# Fitting a nanobody to a helix and strand surface of a DUF6985 protein

This site poses a problem of mixed chemistry. Its helices put charged and polar side chains beside alanines and phenylalanines, with a strand alongside, so a binder must cover greasy surface without leaving polar groups unpaired. The target is a DUF6985 domain-containing protein from Pseudomonas, possibly just one domain of it.

Target sequence: MNIISDPDFGELCLSSDEIWKGQCEVLFFAEAFNVELVVQTLDDDPISPVQRAAFREFESNKELICQRVEQALFAFYTENIERYRECFSPEEVNVKAPKIETISGLQNLLVLNCVKMMFNFDGDERDIGFVFEASFDPELGIGVLVTNSFVSTVDVQDFLLG

Starting nanobody: EVQLQASGGGLVQAGGSLRLSCAASGSLYNYIVMAWYRQSPGKERELVAKSGYVGTEYADSVKGRFTISNDAAKNTVDLQMNSLKPEDTAVYYCNAQTAESYVSGSDGDGVWGQGTQVTVSS

In silico complex, binder last:
Amino acid sequence: MNIISDPDFGELCLSSDEIWKGQCEVLFFAEAFNVELVVQTLDDDPISPVQRAAFREFESNKELICQRVEQALFAFYTENIERYRECFSPEEVNVKAPKIETISGLQNLLVLNCVKMMFNFDGDERDIGFVFEASFDPELGIGVLVTNSFVSTVDVQDFLLG
Amino acid sequence: EVQLQASGGGLVQAGGSLRLSCAASGSLYNYIVMAWYRQSPGKERELVAKSGYVGTEYADSVKGRFTISNDAAKNTVDLQMNSLKPEDTAVYYCNAQTAESYVSGSDGDGVWGQGTQVTVSS
């Protein structure tokens, strides 16, 4: 087990050849809490300047970025809610996939598992992944990709795993 | 409320390039869909490029030639236009939508910038 004290990320533990793990504070649905931070590297390469810039940007604009993630999840859920509701019995549907009218209605539907500093193969874009478990899609979950502080993709969480 | 300002238009030869920029005078933190539209004389305003939470969309006529990019740190939405053609001549407008505006409205709702003229000569 390799543990370091990184100037940007704080304490990181290398749990596999390409994955550093730590903690970061997030602010979702008006609540601040800590979650697992994942920094993915390739082989033995050091954490890249772009990954460091992404984290510094997140730390400096945390409320803004987290609020954008919330808004994107609300839009995504609202657009897809009927599809999700079709997957549940009448006894479960209003618990697993309730109709909601505000962003705060998402609070009990989502659990953030980790924040991931993505490895960017081809560019200098600052990519941050947010990996959620979702009551309305418990097998596939939901992932949110933030690129340069804007949400660029909401999809099942697998597009962030790798 | 956000104010949008489009710039970067001008006169260019066919085959040339231009980069349009849409600067915001306020915070874009509530805006999840950013888009560029264009309007030629006598035609309806048409979507050129849209960047939102479901990825990026381009009009078929500009695919492979135009690239939309967003940068919250710079507070801008840019449209890189390459291999320009005379039919790309139009006034170009930028647009931004909140989550609530997007789900309750149609494409093109939200906040609009003033247009910037792009003229492509043969």

Numbering is sequential along each chain, with no antibody scheme. Structures and outcomes alike come from computer predictions, and none is measured. Every change is to the nanobody, and each design is compared with the running best.

## The loops facing the target helix

The first design is N30I/Y102L. In CDR1, N30 hydrogen-bonds to target Q71, while Y102 in CDR3 only grazes target E79. The pair is expected to enhance affinity and becomes the running best. I30 lies against target Q67, R68 and Q71, and L102 just brushes target A75. The nanobody's I32 gains contact with Q71, though backbone hydrogen bonds to target R68 and S152 disappear. Isoleucine may suit the carbon stems of those long polar side chains, but neither change is isolated.

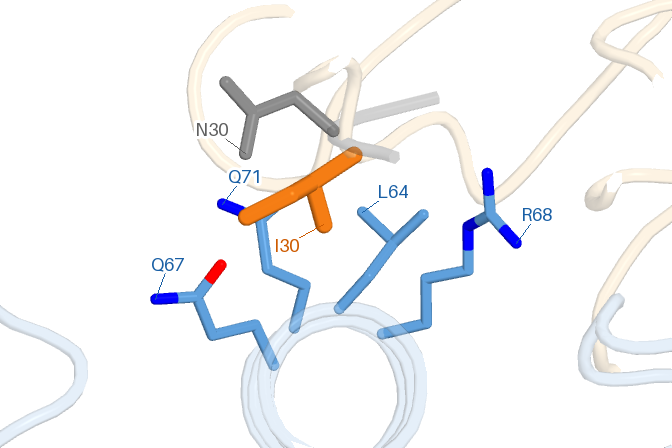
N30I beside target L64, Q67, R68 and Q71, with the old side chain gray, the new one orange and target residues blue. Throughout, dashed lines are the polar contacts of just the one model drawn; the text counts only contacts that most of the models share.

Y53R replaces a CDR2 tyrosine that contacts target A72, A75, F76 and V154, hydrogen-bonds to E79 and pairs its backbone with V154. It is predicted to be very harmful, leaving no reliable bound arrangement. Arginine could in principle pair with E79, but probably cannot replace the ring on this hydrophobic patch.

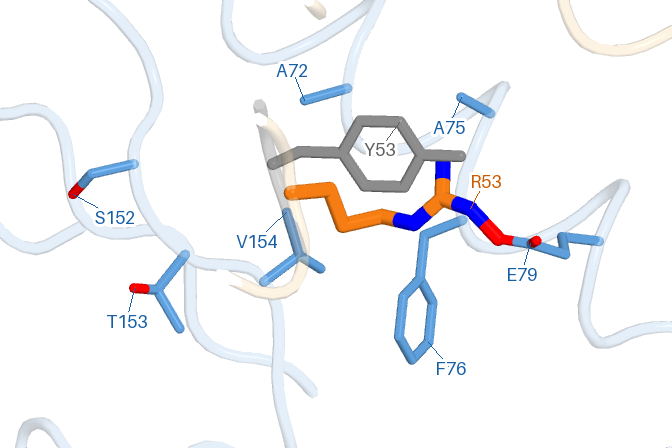
Y53R with target A72, A75, F76, E79 and V154.

I32T/A99Y alters two neighbors of target Q71. I32 touches it and target A72, while A99 in CDR3 rests against it and hydrogen-bonds to it through the backbone. The design is predicted to bind much more weakly, with no dependable placement. Lost hydrophobic contact at 32 or crowding at 99 could be responsible.

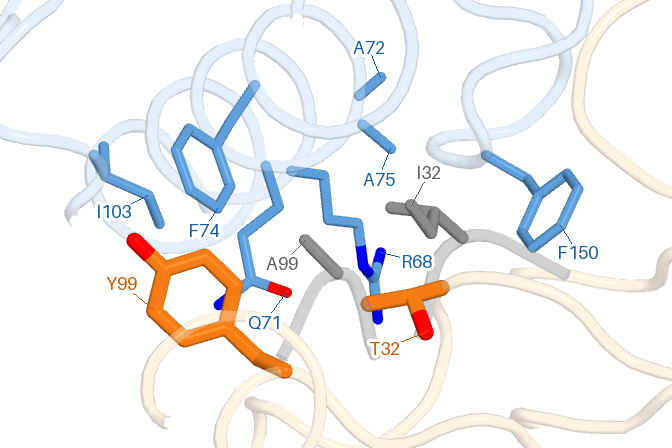
I32T/A99Y, laid onto the earlier design's pose, near target Q71, A72, F74 and A75.

Y29R/A99L changes that alanine along with CDR1's Y29, whose backbone hydrogen-bonds to target R68. This is computed to be strongly unfavorable, and the complex becomes uncertain. Leucine may be too large, or the new arginine may be repelled by R68.

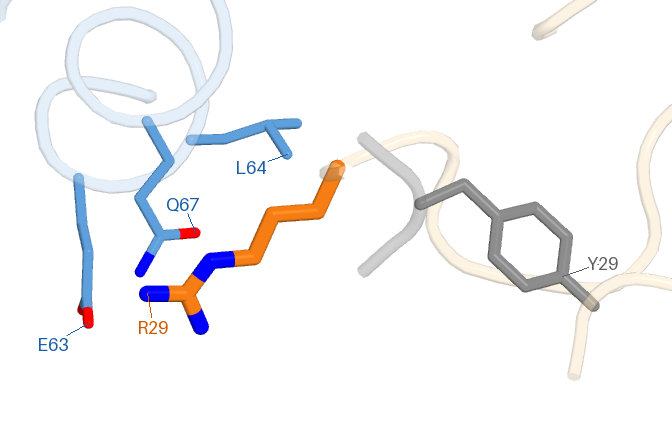
Y29R, laid onto the earlier design's pose, near target E63, L64 and Q67.

I30K/G55P swaps the isoleucine on target Q67, R68 and Q71, plus a CDR2 glycine that skims target S152. The pair is expected to reduce affinity sharply, and no convincing complex emerges. Lysine brings positive charge near R68, while proline restricts the backbone, and either could matter.

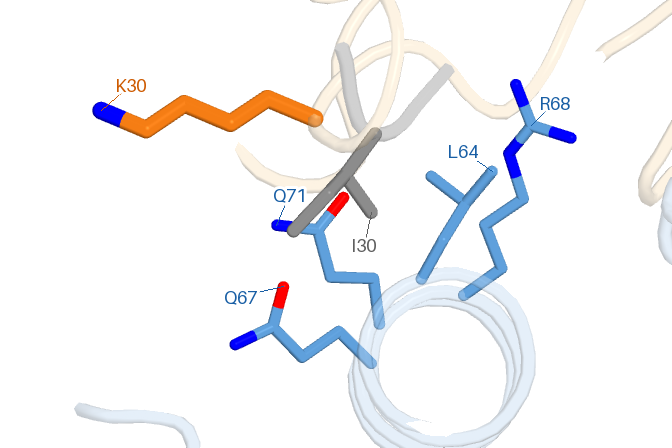
I30K among target L64, Q67, R68 and Q71.

I30N/G52K returns that same isoleucine to asparagine and replaces CDR2's G52, which lightly touches target F150, V151 and S152. It is predicted to be very harmful, with no trustworthy pose. Since the starting design accommodates asparagine, lysine crowding the strand is a reasonable suspect.

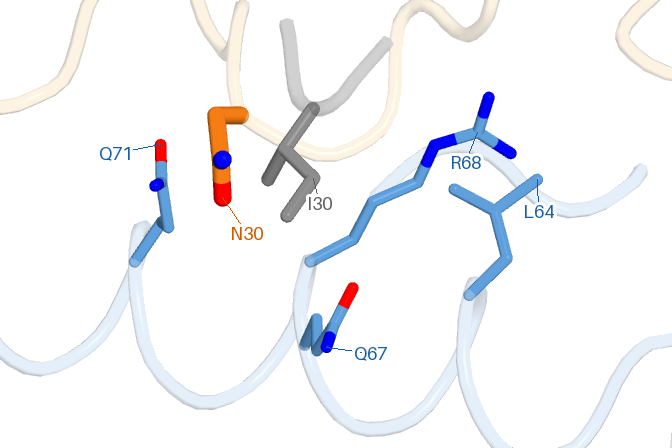
I30N, laid onto the earlier design's pose, with target L64, Q67, R68 and Q71.

## Around target Q71

A99H changes only the alanine nestled against target Q71. It is computed to be highly unfavorable, and the nanobody has no settled position. This single change suggests there is little room here, which would also fit the tyrosine and leucine designs.

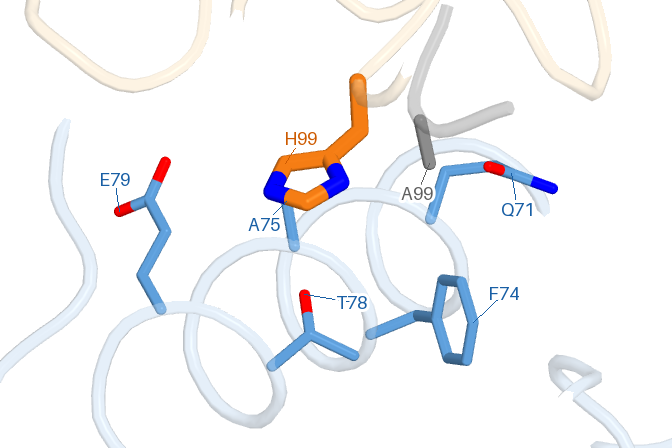
A99H beside target Q71, F74, A75, T78 and E79.

T98P replaces the adjacent CDR3 threonine, which makes only slight contact with target Q71. The design is predicted to bind far more weakly and lacks a credible pose. Proline removes a backbone NH and may distort the loop that presents A99.

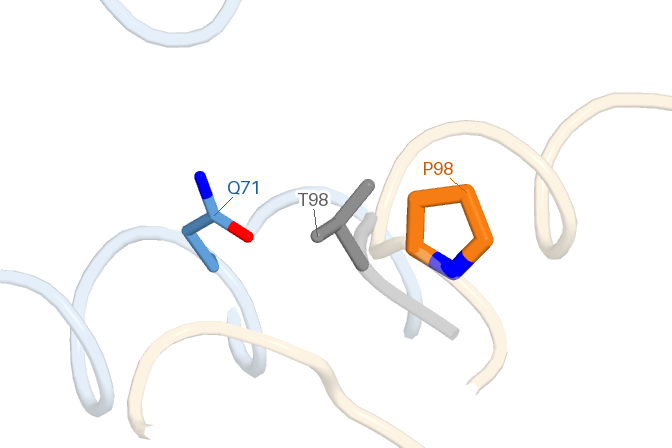
T98P, laid onto the earlier design's pose, near target Q71.

I32F/G52F puts rings in place of the isoleucine on target Q71 and A72 and the glycine beside the target strand. It is expected to reduce affinity greatly, with no clear binding mode. One or both rings may be too bulky.

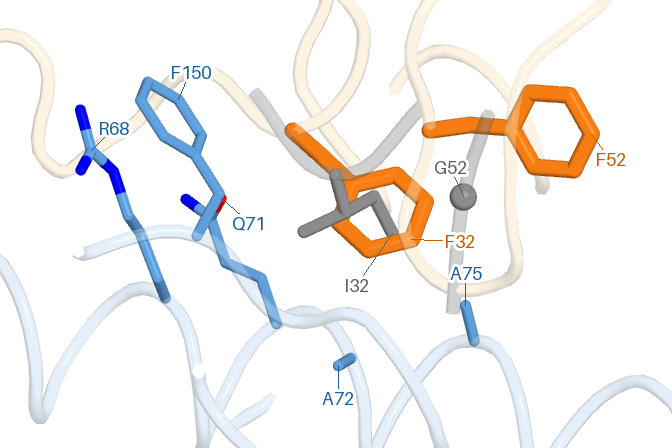
I32F/G52F with target R68, Q71, A72, A75 and F150.

T98D revisits the threonine at the fringe of target Q71. It is expected to enhance affinity substantially and is carried forward. Aspartate still hardly touches Q71, but the nanobody's Y31 gains a backbone hydrogen bond to target R68 and contact with F150. Direct contacts at 98 do not explain the gain, so an effect on loop shape is plausible.

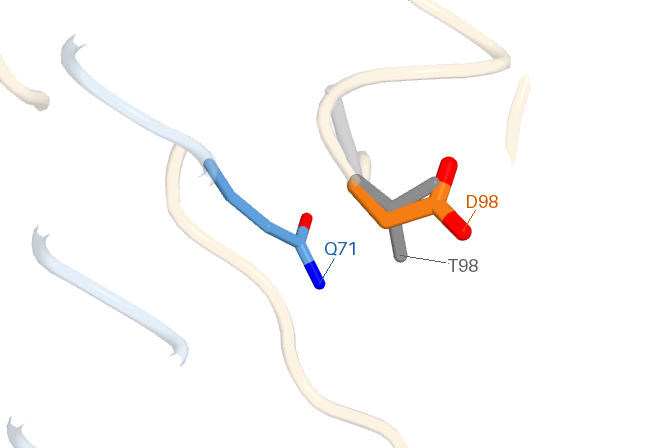
T98D near target Q71.

## CDR3 and its surroundings

L102Y/S106D changes two CDR3 residues, neither of which now contacts the target consistently. The pair is predicted to be helpful and joins the running best. The restored Y102 rests on target E79 and hydrogen-bonds to it, while D106 has no lasting contact. Nanobody Y53 gains a hydrogen bond to the target F76 backbone but loses its backbone pairing with V154, and framework N70 gains bonds to target R68 and S149. The tyrosine hydroxyl is an appealing explanation, though D106 may contribute indirectly.

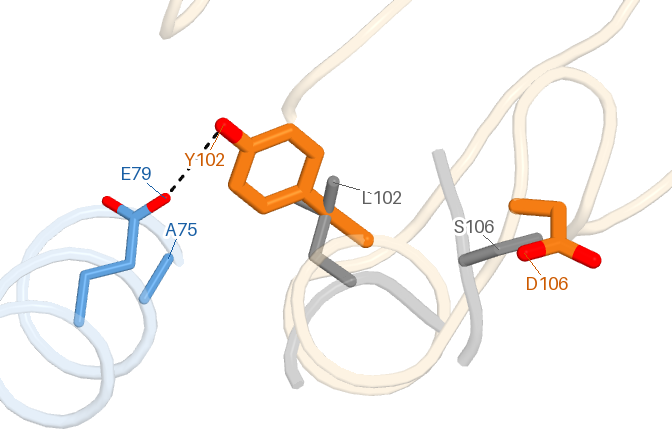
L102Y/S106D with target A75 and E79.

## CDR1 and the surface around target R68 and F150

V33T adds a hydroxyl to a CDR1 position that only brushes target F150. It is computed to be strongly unfavorable. Threonine makes no persistent contact, nanobody M34 leaves F150, and both the Y31 backbone and N70 lose hydrogen bonds to target R68. Because the two side chains are similar in shape, valine's nonpolar character may help position the loop.

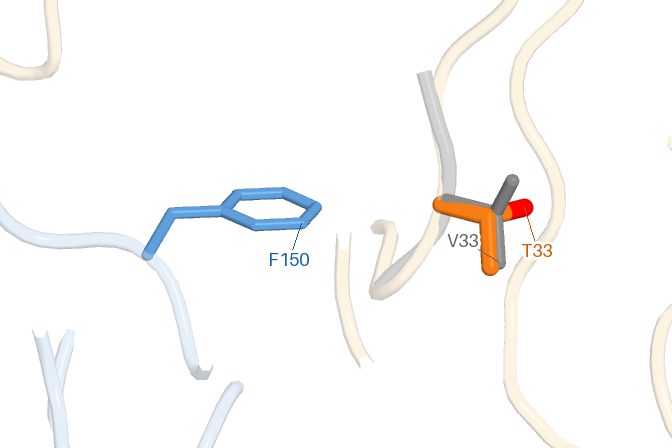
V33T near target F150.

I30K/G55P returns on the current background, where I30 still covers target Q67, R68 and Q71 and G55 has no regular contact. The design is predicted to bind much more weakly. A pose does form this time, but K30 scarcely reaches Q71 and P55 makes no steady contact. Nanobody Y31 loses its backbone bond to R68 and its contact with F150, suggesting that CDR1 has shifted.

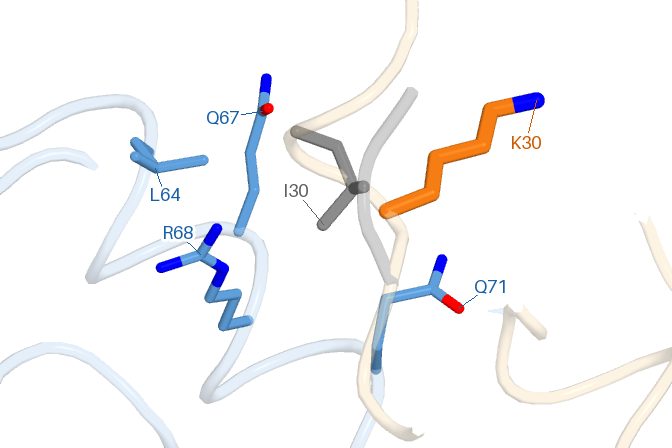
I30K alongside target L64, Q67, R68 and Q71.

V33F/A99S changes the valine near target F150 and the alanine on Q71. It is predicted to be very harmful. F33 reaches target A75, and S99 adds hydrogen bonds to Q71 and touches F74 and A75. However, I30 loses Q71, and Y31 loses F150 and its backbone bond to R68. The new contacts apparently do not repay the disruption of CDR1, whichever change causes it.

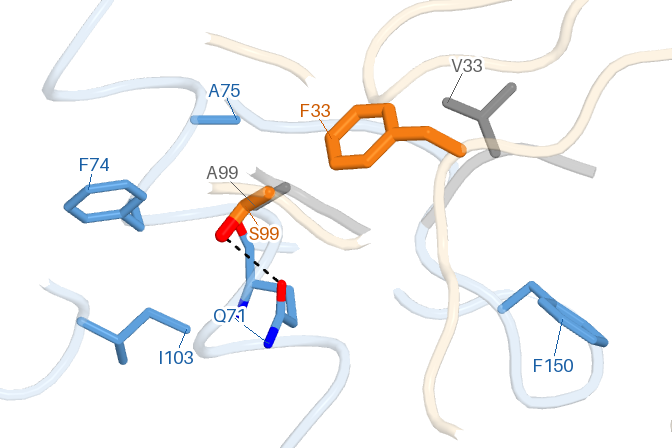
V33F/A99S with target Q71, F74, A75 and F150.

I30K alone replaces the isoleucine spanning target Q67, R68 and Q71. It is expected to reduce affinity greatly. Lysine keeps only Q71, and although nanobody Y29 picks up target L64, both Y31 and M34 leave F150. Lysine thus incurs a large predicted loss without G55P, perhaps through poorer packing and repulsion from R68.

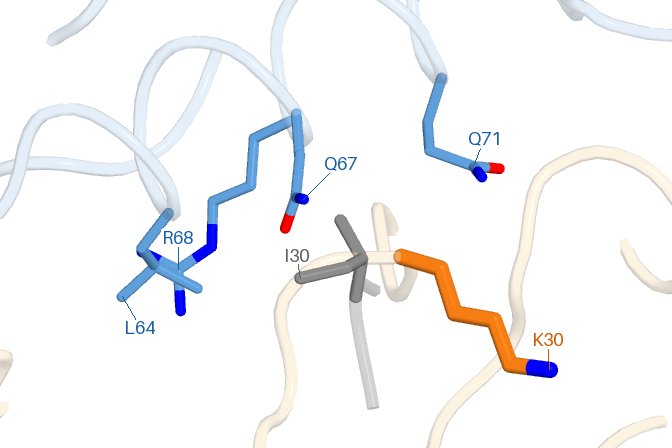
I30K facing target L64, Q67, R68 and Q71.

Y31M/A99F replaces the alanine on target Q71 and a tyrosine that hydrogen-bonds to R68 and lies against both R68 and F150. The pair is computed to be highly unfavorable, with no reliable complex. Methionine lacks the ring and hydroxyl, and phenylalanine probably crowds position 99.

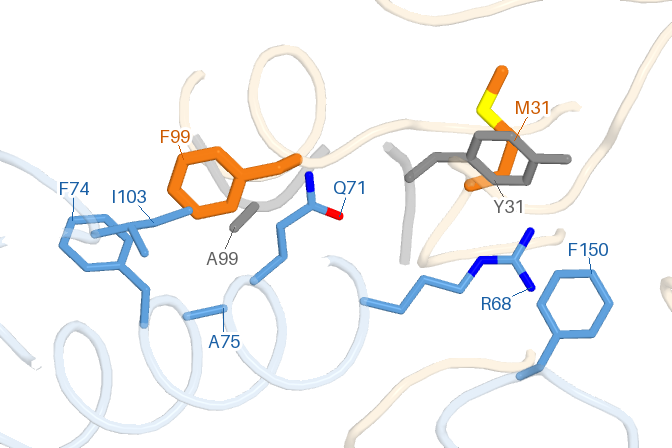
Y31M/A99F near target R68, Q71, F74, A75 and F150.

## What the target wants

The overall best design carries N30I/T98D/S106D, with Y102 back in place. It has a confidently modelled interface and is predicted to bind far more tightly than the start.

Final nanobody: EVQLQASGGGLVQAGGSLRLSCAASGSLYIYIVMAWYRQSPGKERELVAKSGYVGTEYADSVKGRFTISNDAAKNTVDLQMNSLKPEDTAVYYCNAQDAESYVSGDDGDGVWGQGTQVTVSS

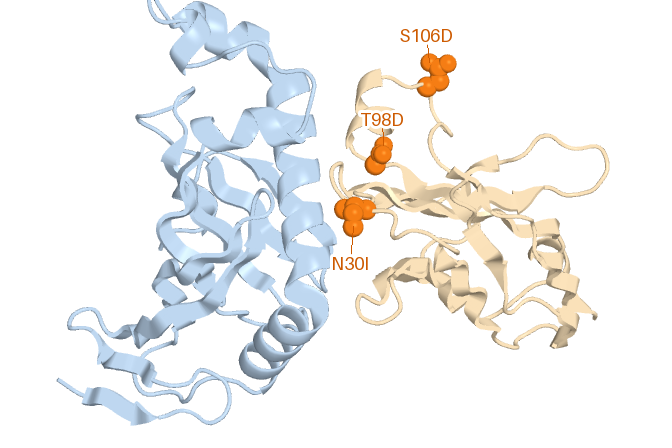
The whole final complex, with the target pale blue, the nanobody pale orange and side chains that differ from the start as orange spheres.

The predictions favor hydrophobic nanobody residues against the helix: I30 across target Q67, R68 and Q71, and I32 on Q71 and A72. Nanobody Y31 bridges target R68 and F150, supported by M34 on F150 and by framework N70 and N75, which hydrogen-bond to R68. Y53 supplies a ring for the patch around target A75 and F76, and both it and Y102 offer hydrogen bonds to E79.

They also favor a small alanine at nanobody position 99, with aspartate at 98 and valine at 33, although those two hardly touch the target. The clearest things to avoid are positive charge at 30 or 53, proline at 98, threonine at 33 and bulk at 99. Large residues at 52 look risky too, but appear only alongside other changes.